The target was a carrier domain-containing protein from Actinomycetes.

Target sequence: MTTIDTDEIQARVTSFIVDHLLGSESAGELDADSPLLEWGVLNSMNTARLLTFIREELHVSVPPTAITGRHFRSINTITSLVRSLLPTEVASA

Starting nanobody, numbered sequentially along the chain: EVQLVESGGGLVQPGRSLTLSCAASGSISDKIYMGWYRQAPGKQRELVAAIIRSFTFRADSVKGRFTISRDNAKNSIYLQMNSLRPEDTALYYCARFDIYPSGYSYWGQGTQVTVSS

Co-folded model of the target and the binder:
């Protein structure tokens, strides 16, 4: 079974957010619980970019009903959402 | 292929310090997510600290005590561990996660840290 684990999901989501969504002048300590939505990091454009990344690189399509502030508040909640939506080895068959 | 080799572990008394090193066989850059993870016997692996660009992450249990750093010229990351406690006893792994194109993850073999009086 080649299921991506939670640490790998978190690392890849974090990498995308930091490298593609945060400005170059941003620096410091970031927590997995940091409220990215309240900070304005996950505006509508950046959330769409994140969803594209999740679909293309993590192979997860987030249903529209799951695109909520609760699910997209922080790295932790995004990671948990993606983990919960991962198919089993044969789920799409 | 990237290989990661940890060093600097050992047996130390509570309250002492250790510095872990992780040397990569290939070039590392600021854009690469690298981190330290640990696993104690019978427990799940947990993130200790990670670094990407100008951002660092630390587990709550190690805030104020552990500091991650990176030296791209030496292809290495480091974990400075101060005020060590018995609950820090674990096998410590270095890891690297590439975001593109294939999303490879690379893990070292681990270095043991044992904190005991």
């Amino acid at each position: 079974m080649t299921t991506i684990d939670t640490d790998e999901i978190q690392a890849r989501v974090t990498s995308f957010i930091v490298d593609h969504l945060l400005g170059s002048e941003s620096a410091g300590e970031l927590d997995a619980d940091s409220p990215l939505l309240e900070w304005g990091v996950l505006n509508s454009m950046n959330t769409a970019r994140l969803l594209t990344f999740i679909r293309e690189e993590l192979h997860v399509s987030v249903p529209p009903t799951a695109i909520t502030g609760r699910h997209f508040r922080s790295i932790n909640t995004i990671t948990s959402l993606v983990r919960s939506l991962l198919p089993t080895e044969v789920a799409s068959a | 292929e990237v290989q990661l080799v940890e060093s600097g572990g050992g047996l130390v008394q509570p309250g002492r310090s250790l510095t872990l090193s992780c040397a990569a066989s290939g070039s590392i850059s600021d854009k690469i997510y690298m981190g330290w993870y640990r696993q104690a016997p019978g427990k799940q692996r947990e993130l200790v600290a990670a670094i990407i660009r100008s951002f660092t992450f630390r587990a709550d249990s190690v805030k104020g005590r552990f500091t991650i750093s990176r030296d791209n010229a030496k292809n290495s990351i480091y974990l400075q561990m101060n005020s060590l406690r018995p609950e820090d006893t674990a096998l410590y792994y270095c890891a690297r996660f590439d975001i593109y194109p294939s999303g490879y993850s690379y893990w070292g073999q681990g270095t043991q840290v044992t904190v005991s009086s």

All structures and outcomes were computed, with binding judged by a score for the predicted interface and nothing measured in the lab.

The first variant, Y104D in the binder's CDR3, was level with the starting design by the score. Tyrosine and aspartate each only grazed the target's R12. A hydrogen bond from the backbone of binder D98 to that arginine disappeared at no evident cost, and the starting design remained the current lead.

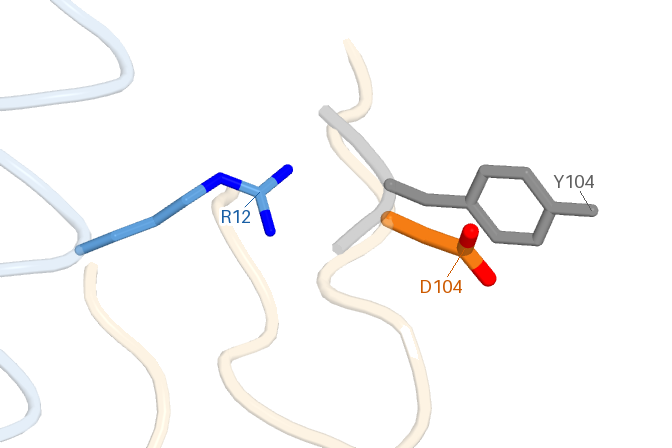
Y104D beside target R12, with the old side chain in gray, the new one in orange and target residues in blue. Each close-up shows one of several predicted models, with close polar atoms joined by dashes; a bond that most other predictions lack is treated as absent in the text.

Y33Q, in CDR1, was far inferior. The tyrosine had rested against A11 and T14 on a target helix, while the glutamine variant could not be placed reliably on the target. A broad ring probably covered these small residues in a way that a flexible, polar side chain could not.

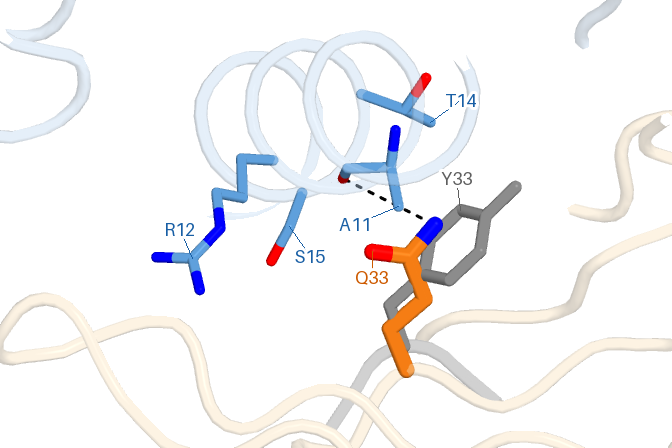
Y33Q with target A11, R12, T14 and S15.

With I99T in CDR3, the score was essentially unchanged. Isoleucine had lain against the target's S15, F16 and F53, whereas the smaller threonine just brushed S15 and D19. That hydrophobic contact seemed dispensable, but the substitution was not kept.

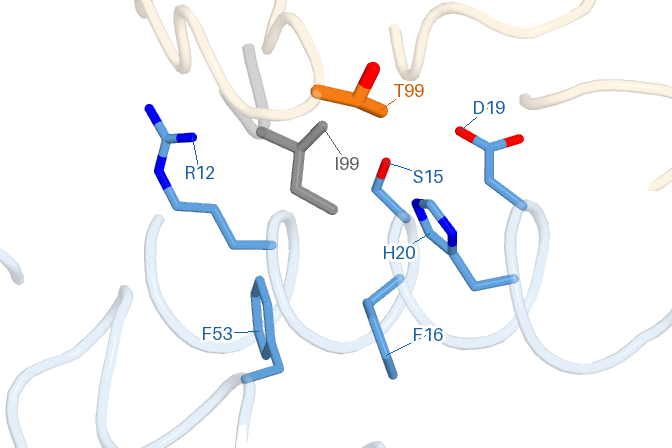
I99T with target S15, F16, D19 and F53.

The CDR2 charge reversal R58E proved far inferior to the current lead. Arginine had formed a salt bridge with the target's E29, and the variant had no dependable binding pose. Presumably, glutamate turned an attraction into a repulsion.

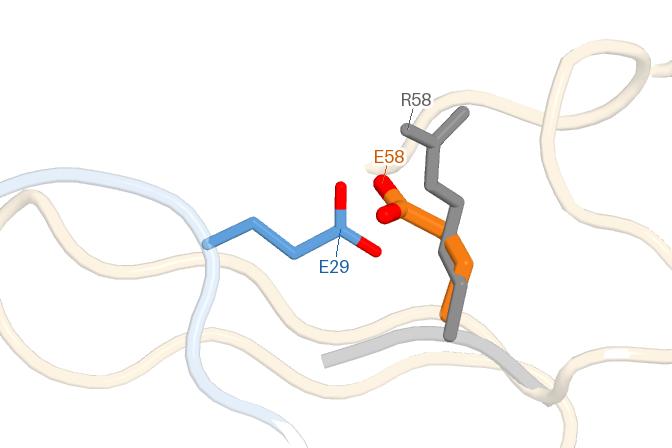
R58E laid onto the earlier design's pose, with target E29.

T56F, also in CDR2, was superior by the score and became the current lead. Threonine had made a backbone-to-backbone hydrogen bond with L30 in a target loop. Phenylalanine kept it, added another to G28, and packed against G28 and E29, which likely secured the pairing of the two backbones. The gain came even though binder D60 now sat near the like-charged target D31 and binder I99 lost contact with target F16.

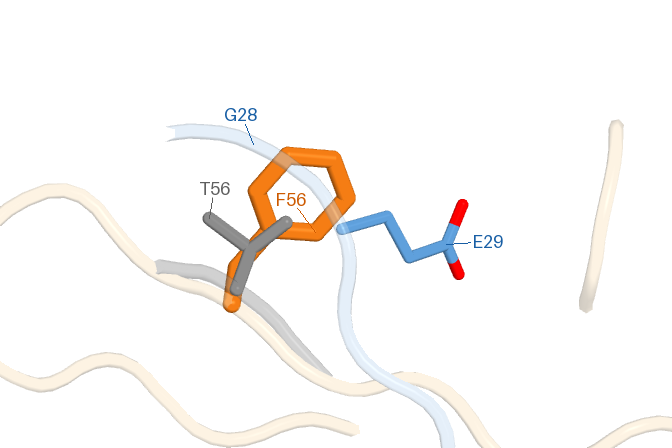
T56F with target G28 and E29.

On that background, F55S made no real difference. This CDR2 phenylalanine had touched the target's V18, L22, S26, A27 and L30. Serine retained the L30 contact and hydrogen-bonded to S26, while binder R53 and F57 picked up contacts with target G23 and V18, respectively. These gains may have offset the missing ring.

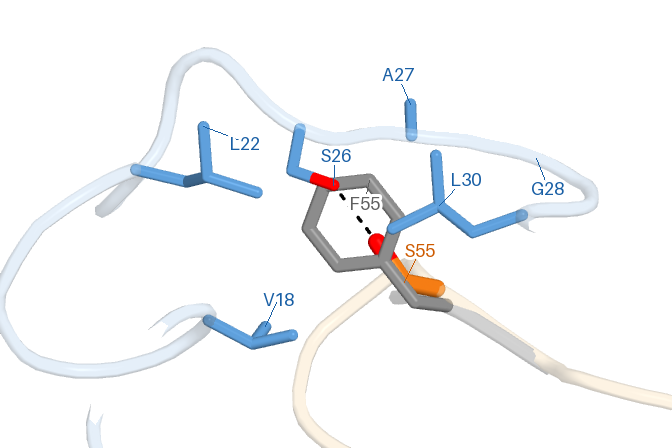
F55S with target V18, L22, S26, A27 and L30.

Y33I came out far inferior. The tyrosine's packing against target A11 and T14 gave way to a complex too uncertain to interpret. Together with the glutamine result, this suggested that the site needed the size or flat shape of the ring, and that hydrophobicity alone was insufficient.

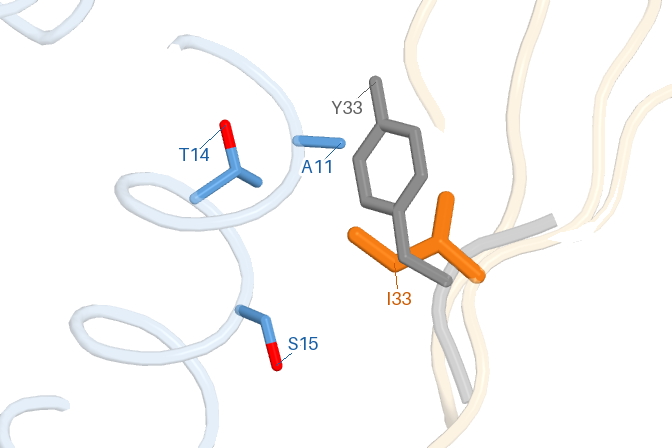
Y33I with target A11, T14 and S15.

R53A, in CDR2, scored on a par with the current lead. Arginine had packed against target V18 and formed a salt bridge with D19, whereas alanine hardly reached V18. The binder's K31 took over the bridge to D19, which may explain the tolerance.

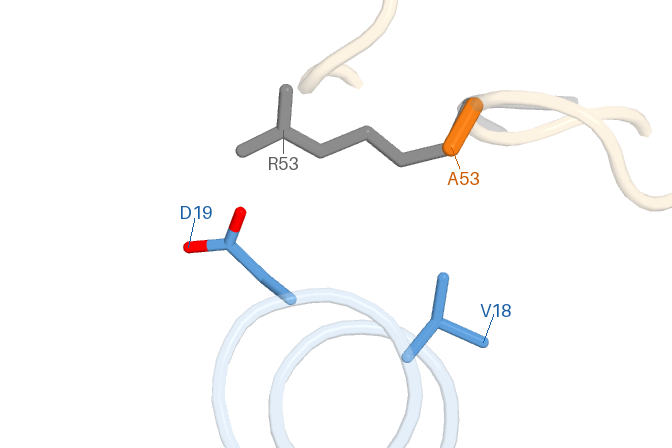
R53A with target V18 and D19.

In CDR3, S105D was inferior. Serine had nestled against the target's E8 and hydrogen-bonded to both E8 and R12. Aspartate stayed in contact with E8 but lost both bonds, and its negative charge was probably unwelcome beside that glutamate.

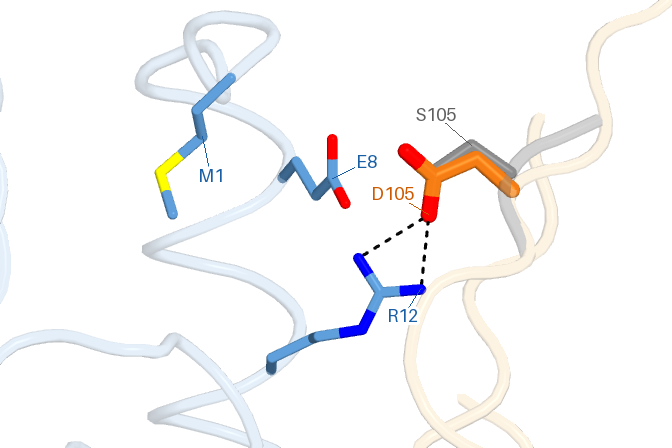
S105D with target M1, E8 and R12.

S54N left the score about where it was. Both residues at this CDR2 position touched target A27 and made a backbone hydrogen bond with G28. Only serine also bonded to the backbone of target S26, an interaction that apparently mattered little.

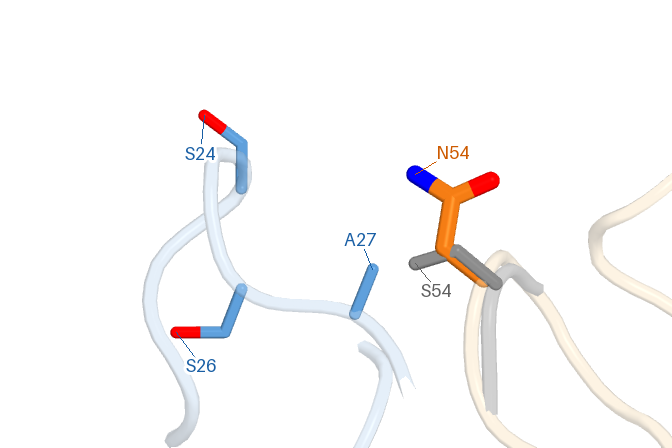
S54N with target S24, S26 and A27.

The CDR3 substitution G103F was inferior by the score. The glycine backbone had hydrogen-bonded to the target's R12, while phenylalanine merely leaned on it, and binder S105 lost its bond to R12 too. Nonpolar bulk seemed a poor exchange for polar partners around this arginine.

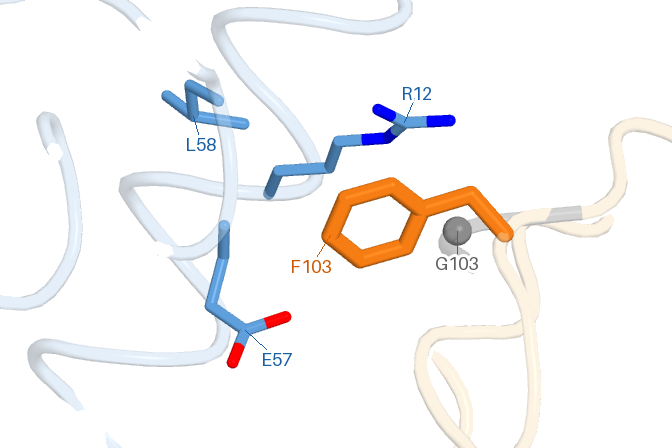
G103F with target R12, E57 and L58.

F55V was superior, and it joined T56F in the current lead. Valine held on to target V18, S26 and L30 while giving up the ring's contacts with L22 and A27, and binder R53 no longer packed against V18. A compact hydrophobic residue may have fitted better than either phenylalanine or serine, although the contacts alone did not explain the gain.

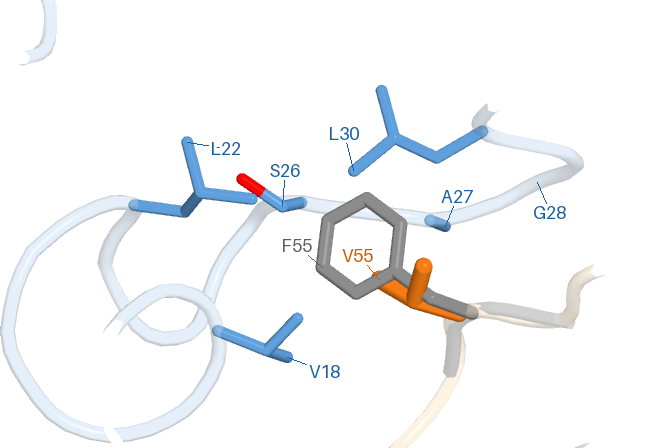
F55V with target V18, L22, S26, A27 and L30.

Against this new lead, S105Q was inferior. Glutamine still hydrogen-bonded to target E8, but it lost serine's packing there and the bond to R12. Because glutamine is neutral, the result hinted that size mattered here as well as charge.

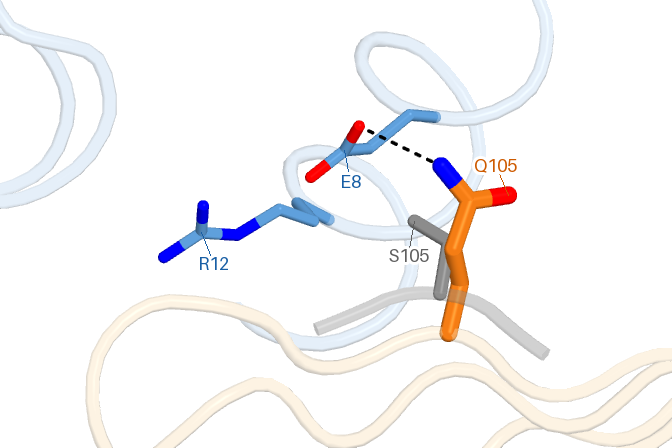
S105Q with target E8 and R12.

F57K, in CDR2, gave a far inferior score. Phenylalanine had sat among the target's T14, L30, D31 and I75. Lysine kept only T14, adding a hydrogen bond to it, and binder V55 gained a contact with target A27. Neither appeared to compensate for leaving the hydrophobic L30 and I75.

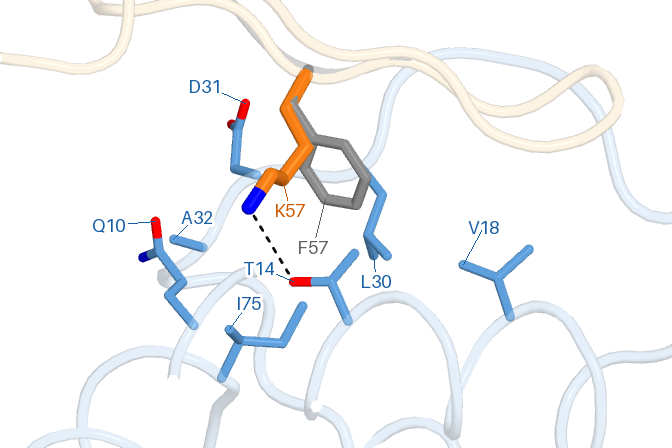
F57K with target T14, L30, D31 and I75.

Y100T was comparable to the current lead. The CDR3 tyrosine had lain against target F53 and E57, while threonine only skimmed R12 and E57. Elsewhere, binder framework residue R45 gained packing with target D7. Like its neighbour at 99, this position seemed not to need a large side chain.

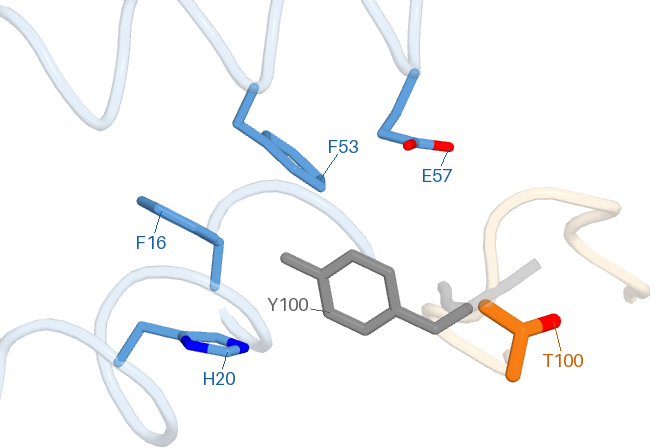
Y100T with target F16, H20, F53 and E57.

F57R was inferior by the score. Arginine traded the ring's contacts with target T14, L30, D31 and I75 for packing and a hydrogen bond at Q10. Binder D60 was no longer close to target D31, but that relief was evidently not enough. As with lysine, a charged side chain looked ill suited to this largely nonpolar patch.

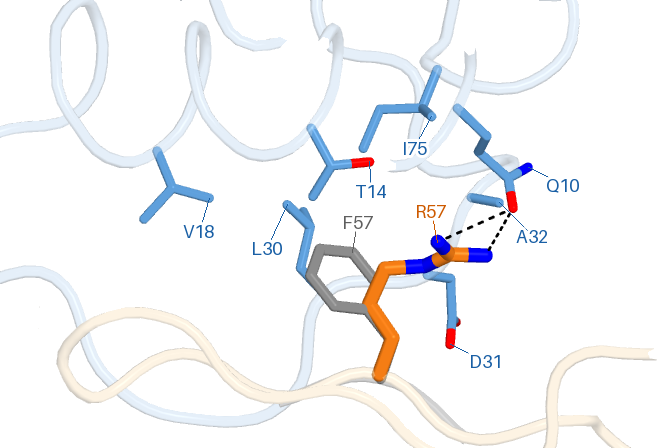
F57R with target Q10, T14, L30, D31 and I75.

F97H, in CDR3, proved superior and was carried into the current lead. Histidine packed against target E8 and A11 just as phenylalanine had. Around it, binder W107 replaced S105 as a hydrogen-bond partner of E8, and binder R45 gained packing with target D7. A smaller, more polar ring may have suited this acidic stretch of helix.

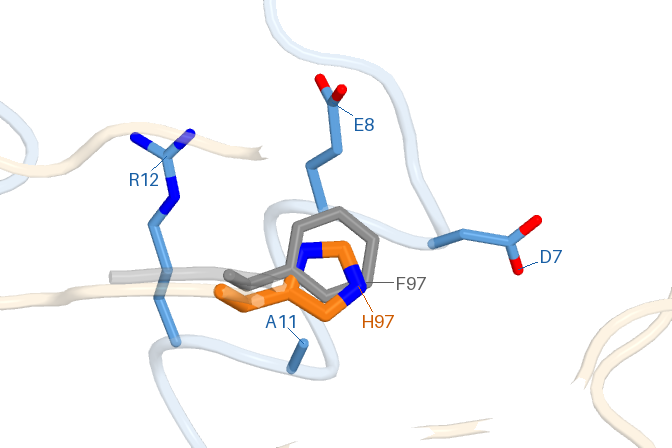
F97H with target D7, E8, A11 and R12.

S105T was far inferior to that design. Threonine kept serine's contact with target E8 but lost the hydrogen bond to R12. The binder's R45, H97 and I99 also lost packing against the target's D7, E8 and F16, respectively. One extra methyl group seemed enough to unsettle this side of the interface.

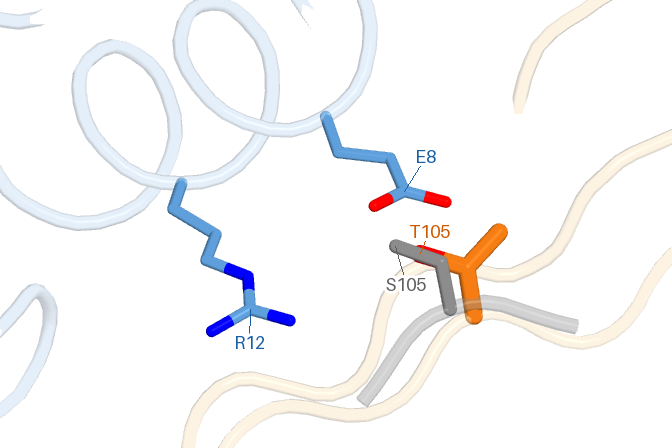
S105T with target E8 and R12.

F56I scored as inferior to the current lead. Isoleucine preserved the backbone bonds to target G28 and L30 and the contact with E29, but it no longer packed against G28. Binder R53 and V55 gained contacts with target S24 and A27, respectively. As threonine had also lacked the G28 packing, the ring's cover of that glycine was probably what set phenylalanine apart.

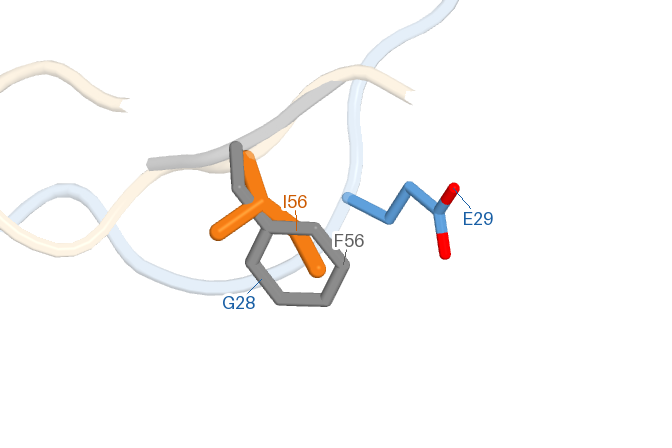
F56I with target G28 and E29.

The best design overall carried F55V+T56F+F97H. It was far superior to the start by the score, and its interface was predicted with confidence.

Final sequence: EVQLVESGGGLVQPGRSLTLSCAASGSISDKIYMGWYRQAPGKQRELVAAIIRSVFFRADSVKGRFTISRDNAKNSIYLQMNSLRPEDTALYYCARHDIYPSGYSYWGQGTQVTVSS

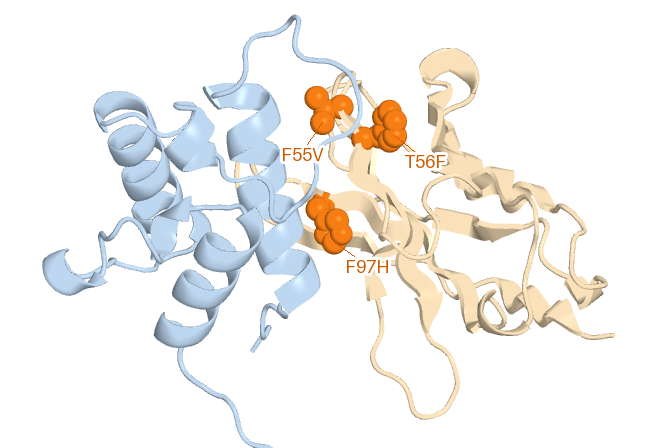
The final complex, with the target in pale blue, the binder in pale orange and the side chains of F55V+T56F+F97H as orange spheres.

Taken together, the predictions favored a binder whose CDR2 backbone paired with the target loop at G28 and L30. That segment did best with a compact valine at 55, a phenylalanine at 56 over target G28 and E29, another at 57 against target L30 and I75, and an arginine at 58 facing target E29. Along the target helix, the preferred binder residues were tyrosine at 33 over A11 and T14, histidine at 97 beside E8, and the small G103 and S105 near R12.

Binder positions 53, 54, 99, 100 and 104 each tolerated the one substitution tried. For predicted binding, the changes to avoid were removing the ring at 33 or 56, putting a positive charge at 57 or a negative one at 58, and adding bulk at 103 or 105.